The binder covered a patch of an alphaproteobacterial glutaredoxin where the C-terminal helices met a neighbouring strand. Leucines, alanines, an isoleucine and a histidine gave this surface a largely nonpolar centre, with charged side chains, several of them acidic, around it.

The target sequence was: MAKVEIYTGMMCGFCSRALRLLDSKNVQYEQIDVSLSSELRAQMRSRAGGKTSVPQIFIDGDHIGGCRELYALETAGHLDGLLAA

The starting binder was an antibody Fv: VH: QVQLVQSGAEVKKPGASVKVSCKASGYTFSLQIINWVRQAPGQGLEWMGDILALGGLTQYDKKFQGRVTMTRDTSISTAYMELSRLRSDDTAVYYCARDNLENTPYDGMDVWGQGTTVTVSS VL: DIQMTQSPSFLSASVGDRVTITCRASQGISNLLAWYQQKPEKAPKRLIYAASNLASGVPSRFSGSGSGTEFTLTISSLQPEDFATYYCQQYNSMPLTFGQGTKLEIK

Computed backbone of the complex, before any changes:
């Protein structure tokens, strides 16, 4: 099973949508809430190639991107394989 | 500018295998899908399968399951398609075509290789 | 598998004509449809994605419409360089499937 990490923030619709997809896959993930932490926002920015928006998703340490990229992988038929690794 | 450059034409006998390469320009190969599509003479386009560069994960059309293997080498940004137990009706032009998922939606095959002619004859 | 059926399979038209090619999916594919142009001995070139979005560098005389099961590609004023075969392709579900093609000849 892949290690899944998702950075989220308060009142984030794209975060909720990404979490719904991950929940539908019955995978465990670590949710990292950056709402009140400049330290966690800096961590996310460093790992996400400078991106400051939420969500940011990592699978086995590889940066996937946000909600749009996660859903694109699902539509392309590759998300289940990435999560099973 | 993104390009896909394929290996040269092949002539094979029935029962042999062929391996076609597809080299992509660029450094961010991981969130790209390389599709393999073939076209027999005078015929339409036929999707064979794809490979996600991240993790090397493959999907094959069931018509080719058991005869096709798709691989990639991320260090040289190259994808490969190998078709075994060749028959005369495998004579076709084989294309690689990419879909880039990084920063874009899944929007079809935006860049195509030039094609590789594989001729299978006795 | 989702079968894609194009009509017509062959079309002859004059420069300046408005040309319409249709594509029907055997089940709903939302707007996840692309159109490709292929000239003899060349690789296909993407014209339209997501049913209606014009790909970069494609002339504005090309347009796409439709959703669900019925889609059209329209060329508003046919030019000599538009002589080609046109394919629709669904990317809603695996396996990816193409229409059988429409060969457009200009008289």
């Amino acid at each position: 099973m892949a290690k899944v990490e998702i950075y989220t923030g308060m009142m984030c619709g794209f975060c909720s949508r990404a979490l719904r997809l991950l929940d539908s896959k019955n995978v465990q993930y670590e949710q990292i809430d950056v709402s009140l932490s400049s330290e966690l926002r800096a961590q996310m920015r460093s790992r996400a190639g400078g991106k400051t928006s939420v969500p940011q998703i990592f699978i086995d340490g590889d940066h996937i991107g946000g909600c749009r990229e996660l859903y694109a992988l699902e539509t392309a038929g590759h998300l289940d394989g990435l999560l099973a690794a | 500018q993104v390009q896909l450059v394929q290996s040269g034409a092949e002539v094979k006998k029935p029962g042999a295998s062929v391996k076609v390469s597809c080299k992509a320009s660029g450094y961010t190969f991981s969130l790209q899908i390389i599709n393999w599509v073939r076209q027999a003479p005078g015929q339409g386009l036929e999707w064979m399968g794809d490979i996600l560069a991240l993790g090397g994960l493959t999907q094959y059309d069931k018509k080719f399951q058991g005869r096709v293997t798709m691989t990639r080498d991320t260090s040289i940004s190259t994808a490969y398609m190998e078709l075994s137990r060749l028959r005369s009706d495998d004579t076709a032009v084989y294309y690689c075509a990419r879909d880039n998922l990084e920063n874009t939606p899944y929007d079809g095959m935006d860049v195509w290789g030039q094609g590789t002619t594989v001729t299978v004859s006795s | 598998d989702i079968q894609m059926t194009q009509s017509p399979s062959f079309l002859s038209a004059s420069v300046g004509d408005r040309v319409t090619i249709t594509c029907r999916a055997s089940q709903g594919i939302s707007n996840l449809l692309a159109w490709y142009q292929q000239k003899p001995e060349k690789a296909p070139k993407r014209l339209i994605y997501a049913a209606s979005n014009l790909a970069s560098g494609v002339p504005s005389r090309f347009s796409g419409s439709g959703s669900g099961t019925e889609f059209t590609l329209t060329i508003s004023s046919l030019q000599p360089e538009d002589f080609a075969t046109y394919y629709c392709q669904q990317y809603n579900s695996m396996p990816l499937t193409f229409g059988q093609g429409t060969k457009l000849e200009i008289k």

Binder residues carry the prefix H: for the heavy chain or L: for the light chain, and target residues carry none; numbering is sequential along each chain. Every structure and effect described here came from computational prediction, and none was measured.

In the starting complex, H:Leu31 lay against Ile64, while H:Leu52, H:Leu54 and H:Leu57 gathered around Leu82. His78 was flanked by H:Ile33 and H:Leu52 and hydrogen-bonded to H:Asp50 and H:Gln59. CDR-H3 followed the helix from Arg68 to Ala76, where L:Met94 also made contact. Each design was made from, and compared with, the best so far, called the incumbent.

Changing H:Ile33 to Tyr in CDR-H1 was predicted to disfavor binding strongly. The isoleucine had rested against His78, but the variant could not be placed reliably on the target, so its contacts were unknown. A large phenolic ring may have been too much for the space beside the histidine. The starting design remained the incumbent.

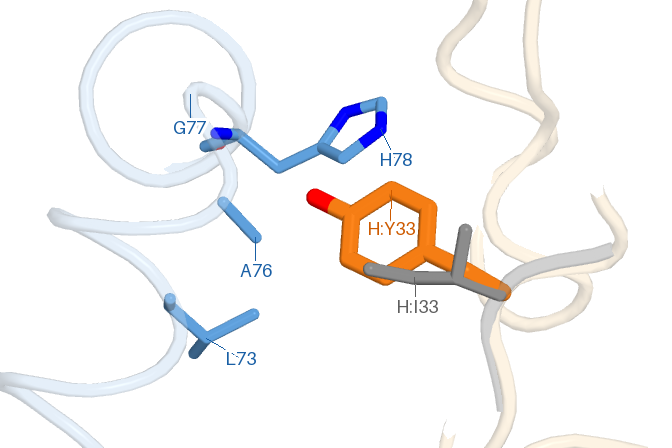
H:Ile33 to Tyr is laid onto the earlier design's pose, with the old side chain gray, the new one orange, and target residues Leu73, Ala76, Gly77 and His78 blue. Only one of the repeated predictions is pictured each time, with dashes for its possible hydrogen bonds; the text counts only contacts that most of the models share.

The H:Leu31 to Thr variant showed far poorer predicted binding. This CDR-H1 leucine had made a hydrophobic contact with Ile64 on the strand, and with threonine no trustworthy arrangement of the complex emerged. The shorter, more polar side chain was probably unable to cover Ile64 as well. Leucine was kept.

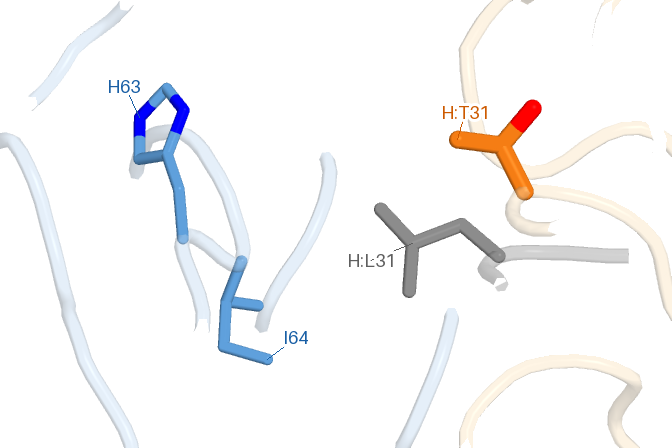
H:Leu31 to Thr is shown beside His63 and Ile64.

With H:Leu54 to Ile included, the binder was expected to track the incumbent closely. Leucine at this CDR-H2 position had touched Asp62 and Leu82, whereas its isomer retained only Asp62. The loss seemed affordable, perhaps because neighbouring leucines also covered Leu82. The substitution was not adopted.

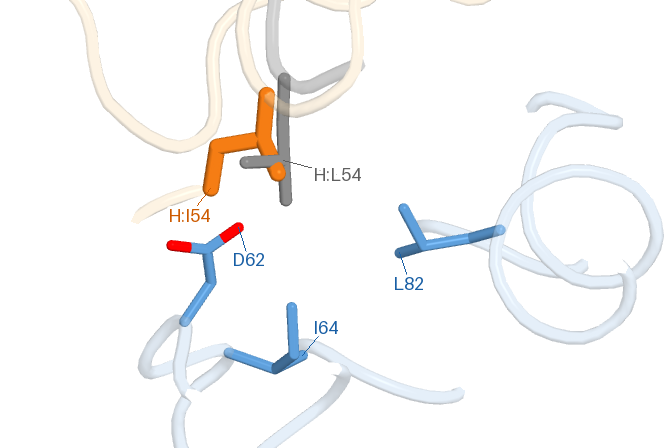
H:Leu54 to Ile is shown with Asp62, Ile64 and Leu82.

Changing H:Thr104 to Ser in CDR-H3 favored binding in the prediction. Threonine had only grazed Arg68, and serine was in similarly faint contact with Arg68, Glu69 and Ala72. Such marginal contacts did not explain the gain. This design became the incumbent.

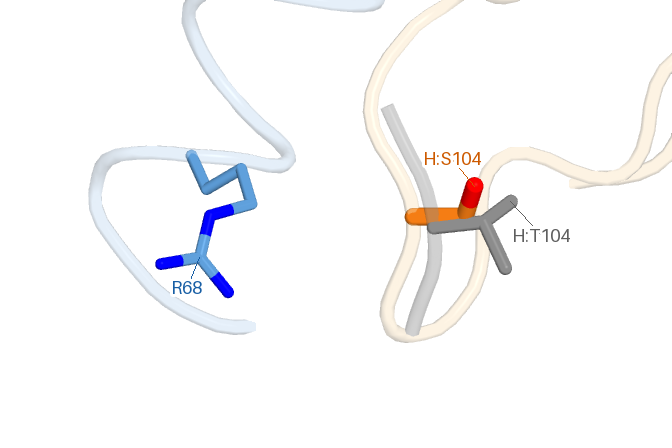
H:Thr104 to Ser is shown near Arg68.

The H:Tyr106 to Ala variant showed poorer computed binding. The tyrosine had extended from CDR-H3 across Ala72, Thr75 and Ala76, while alanine scarcely reached Ala72. Small side chains leave a helix face open to a broad ring, and removing that ring presumably sacrificed buried surface. Tyrosine stayed.

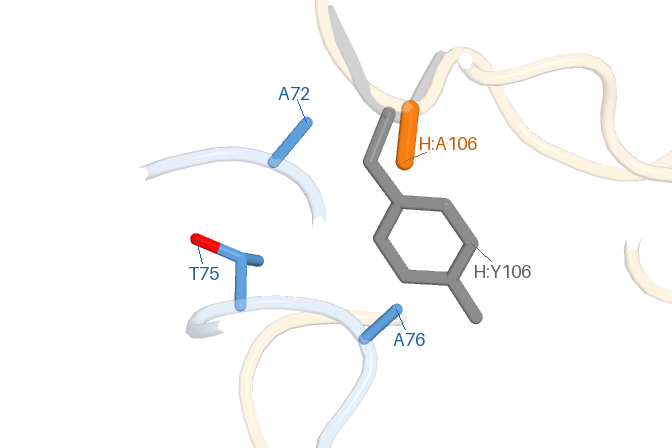
H:Tyr106 to Ala is shown against Ala72, Thr75 and Ala76.

With H:Gly55 to Lys included, the binder was predicted to outbind the incumbent. Glycine had made no lasting contact from its place in CDR-H2. Lysine lay along Asp60, Leu82 and Ala85 and formed a salt bridge with Asp60. Its hydrocarbon stem and charged tip appeared well suited to the boundary between the nonpolar centre and the acidic rim. The substitution was carried forward alongside H:Ser104.

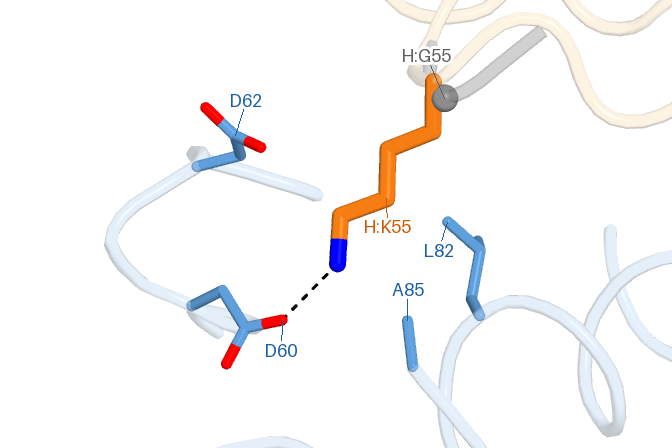
H:Gly55 to Lys is shown among Asp60, Asp62, Leu82 and Ala85.

Returning H:Ser104 to Thr had a neutral influence on modelled binding. Serine had brushed Arg68 and Ala72, and threonine brushed these and Glu69. The earlier advantage of serine was thus not evident in this background, which cautioned against reading much into one methyl group. The incumbent kept serine.

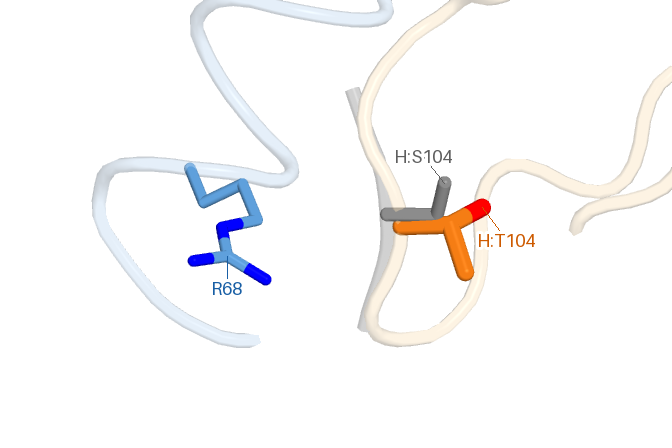
H:Ser104 to Thr is shown near Arg68.

The H:Pro105 to Trp variant showed essentially unchanged predicted binding. Proline in CDR-H3 had leaned on Arg68, and the indole reached Arg17 and Tyr71 as well. Wider contact brought no evident benefit, possibly because it was offset by losing proline's restraint on the loop. Proline was retained.

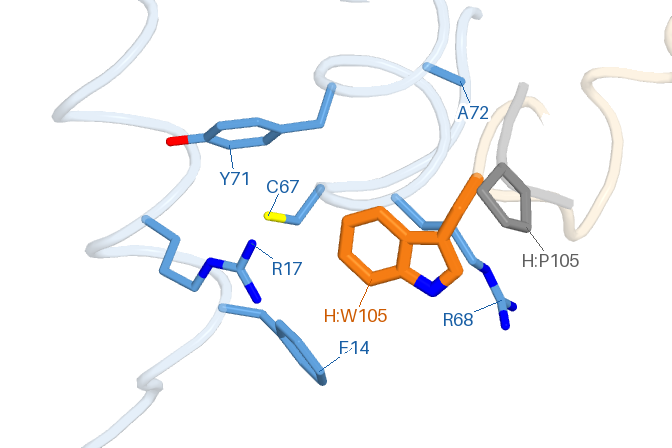
H:Pro105 to Trp is shown with target residues including Arg17, Arg68 and Tyr71.

As long as it carried H:Ser104 to Phe, the binder was expected to underperform the incumbent. Phenylalanine settled against Arg68, which serine had only skimmed, but the adjacent H:Asn103 lost its backbone hydrogen bond to Glu69. Since both serine and threonine were tolerated, the likely problem was a bulky ring displacing the loop. The design was set aside.

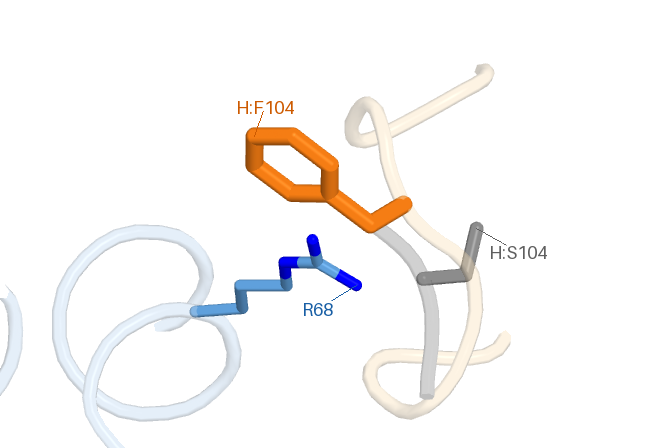
H:Ser104 to Phe is shown beside Arg68.

Changing H:Ser30 to Arg in CDR-H1 was computed to favor binding. Serine had hardly reached His63, whereas arginine formed a hydrogen bond to its backbone. A long side chain tipped with donors could apparently span the gap to the strand, and its charge may also have suited the nearby aspartates. The new incumbent carried H:Arg30, H:Lys55 and H:Ser104.

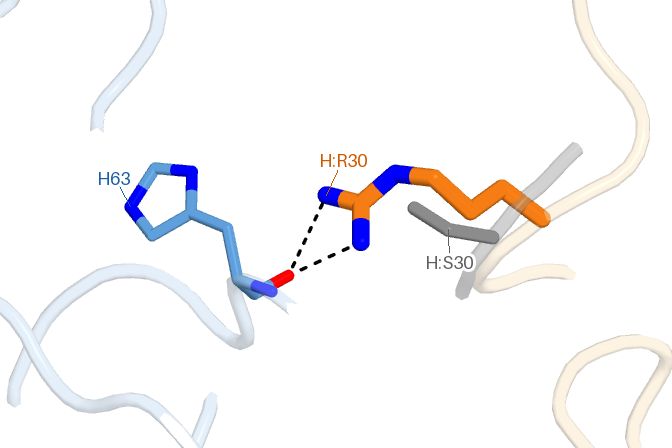
H:Ser30 to Arg is shown beside His63.

The H:Lys55 to Arg variant showed about the same predicted binding. Arginine preserved the salt bridge with Asp60 and the contact with Leu82, adding a salt bridge with Asp62 and a hydrogen bond to the backbone of Ile59. Either long cation seemed sufficient, and the extra polar bonds may only have repaid the cost of shedding water. Lysine remained.

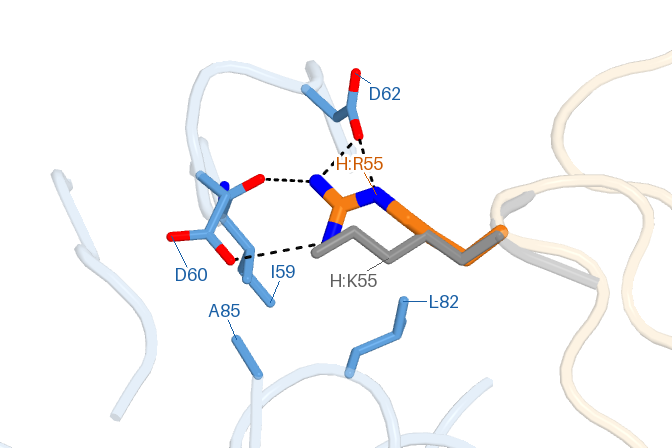
H:Lys55 to Arg is shown with Ile59, Asp60, Asp62, Leu82 and Ala85.

With H:Arg30 to Glu included, the binder was predicted to fall behind the incumbent. The hydrogen bond to the His63 backbone disappeared, and glutamate found no stable partner. A carboxylate cannot replace arginine as a donor, and repulsion from the acidic rim may have added to the loss. Arginine was kept.

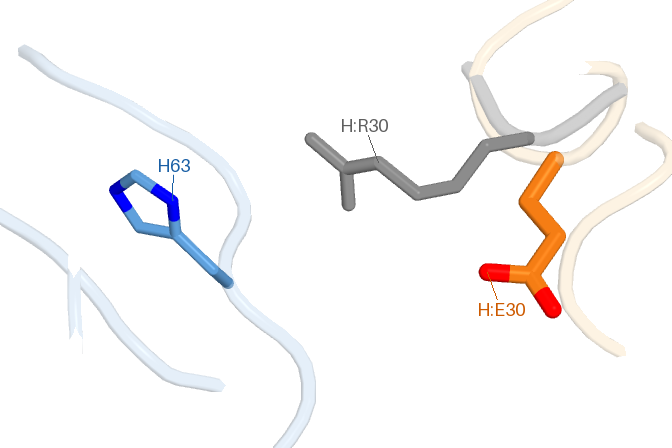
H:Arg30 to Glu is shown near His63.

Changing H:Leu54 to Asp in CDR-H2 disfavored modelled binding. Aspartate gave up the leucine's contacts with Asp62 and Leu82 and made no persistent ones of its own. Elsewhere, H:Leu31 left Ile64, H:Gln59 left Gly77, and the salt bridge of H:Lys55 moved from Asp60 to Asp62, although H:Arg30 gained a hydrogen bond to His63. Replacing a nonpolar group with an acid beside Asp62 probably unsettled the surrounding fit. The incumbent stood.

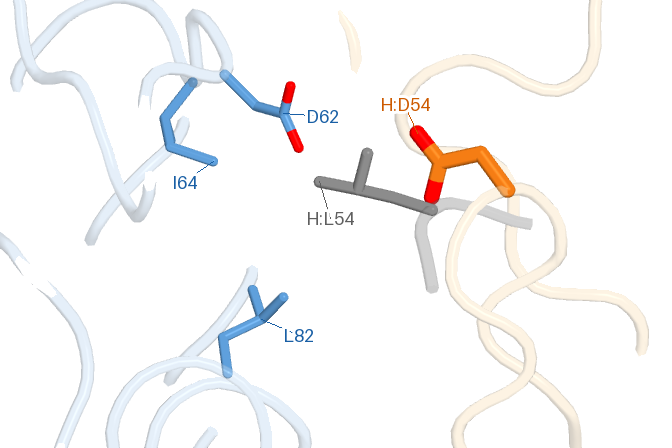
H:Leu54 to Asp is shown with Asp62, Ile64 and Leu82.

The H:Glu102 to Arg variant showed much poorer predicted binding. Both side chains made only glancing contact with Glu69, yet after the substitution the next CDR-H3 residue, H:Asn103, lost its hydrogen bond to Lys51 and its backbone hydrogen bond to Glu69. Glutamate may have supported the loop's shape, or arginine may have been repelled by Lys51 and Arg68. Glutamate stayed.

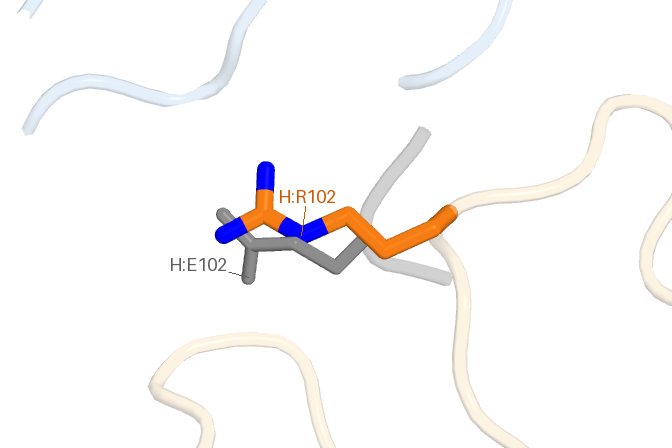
H:Glu102 to Arg is shown with no target residue close enough to be drawn.

As long as it carried H:Leu52 to Tyr, the binder was expected to underperform the incumbent by a wide margin. Tyrosine met the same residues as this CDR-H2 leucine, namely Leu73, His78 and Leu82. However, H:Leu101 parted from Ala72 and H:Gln59 from Gly77, while H:Lys55 exchanged Asp60 for Asp62. The larger ring plausibly acted as a wedge in the middle of the interface. Leucine was retained.

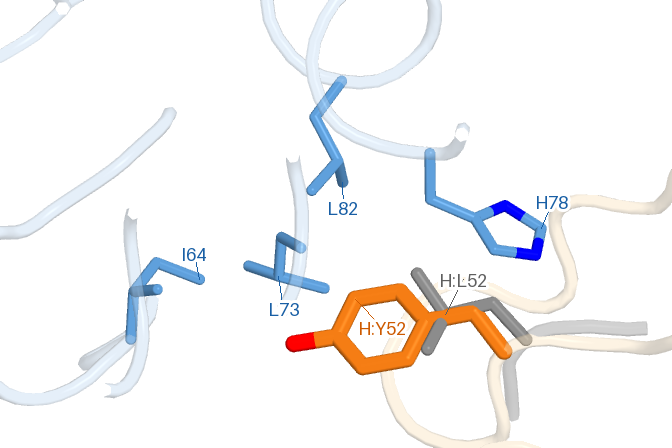
H:Leu52 to Tyr is shown among Ile64, Leu73, His78 and Leu82.

Changing H:Leu54 to His was predicted to disfavor binding. Histidine formed a hydrogen bond with Asp62 in place of the leucine's packing against Asp62 and Leu82. The salt bridge from H:Lys55 to Asp60 was lost, as were the contacts of H:Leu31 with Ile64 and H:Gln59 with Gly77. Taken with the isoleucine and aspartate designs, this suggested that an aliphatic side chain here helped to seat its neighbours. The incumbent was unchanged.

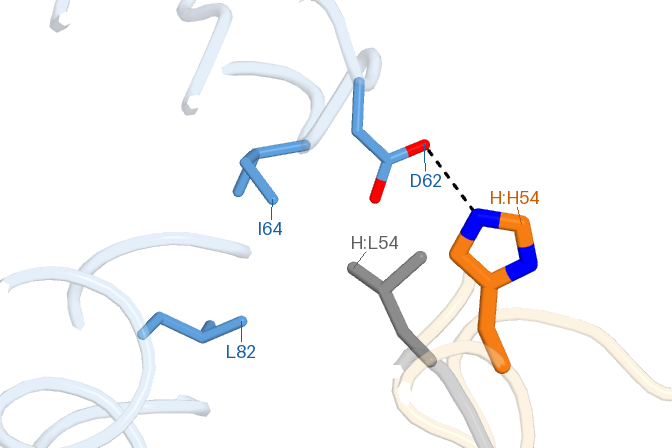
H:Leu54 to His is shown with Asp62, Ile64 and Leu82.

The best design overall combined H:Ser30 to Arg, H:Gly55 to Lys and H:Thr104 to Ser. Its interface was modelled with confidence, and its predicted binding was far better than that of the starting antibody.

Its sequence was: VH: QVQLVQSGAEVKKPGASVKVSCKASGYTFRLQIINWVRQAPGQGLEWMGDILALKGLTQYDKKFQGRVTMTRDTSISTAYMELSRLRSDDTAVYYCARDNLENSPYDGMDVWGQGTTVTVSS VL: DIQMTQSPSFLSASVGDRVTITCRASQGISNLLAWYQQKPEKAPKRLIYAASNLASGVPSRFSGSGSGTEFTLTISSLQPEDFATYYCQQYNSMPLTFGQGTKLEIK

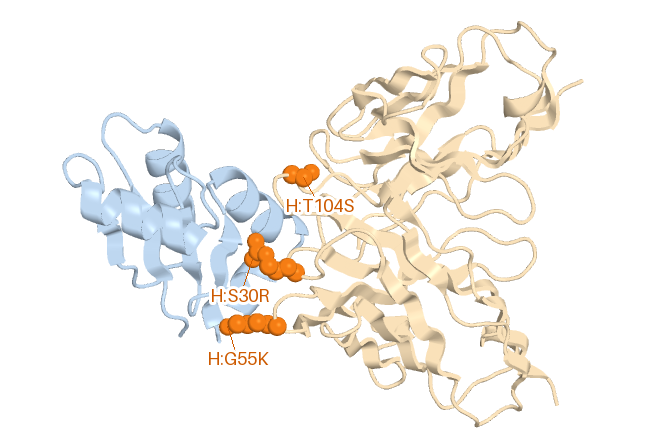
The whole final complex is shown with the target pale blue, the binder pale orange, and the side chains that differ from the start as orange spheres.

Against this target, the predictions favored a closely fitted aliphatic core: H:Leu31 on Ile64, H:Ile33 on His78, H:Leu52 among Leu73, His78 and Leu82, and leucine or isoleucine at H:54, with the ring of H:Tyr106 covering the helix. H:Leu57, H:Leu101, L:Met94 and the hydrogen bonds from H:Asp50 and H:Gln59 to His78 completed the modelled core, though none was tested by substitution. At the rim, the predictions favored long cationic side chains, with arginine at H:30 reaching the His63 backbone and lysine or arginine at H:55 pairing with Asp60. In CDR-H3 they favored keeping H:Glu102 and a small residue at H:104, on either side of H:Asn103 and its bonds to Lys51 and Glu69.

The choices to avoid, by the same predictions, were tyrosine at H:33 or H:52, phenylalanine at H:104, polar replacements at H:31 or H:54, truncation of H:Tyr106, and charge reversal of H:Arg30 or H:Glu102. Additional contacts alone, as with tryptophan at H:105 or arginine in place of H:Lys55, did not ensure better predicted binding.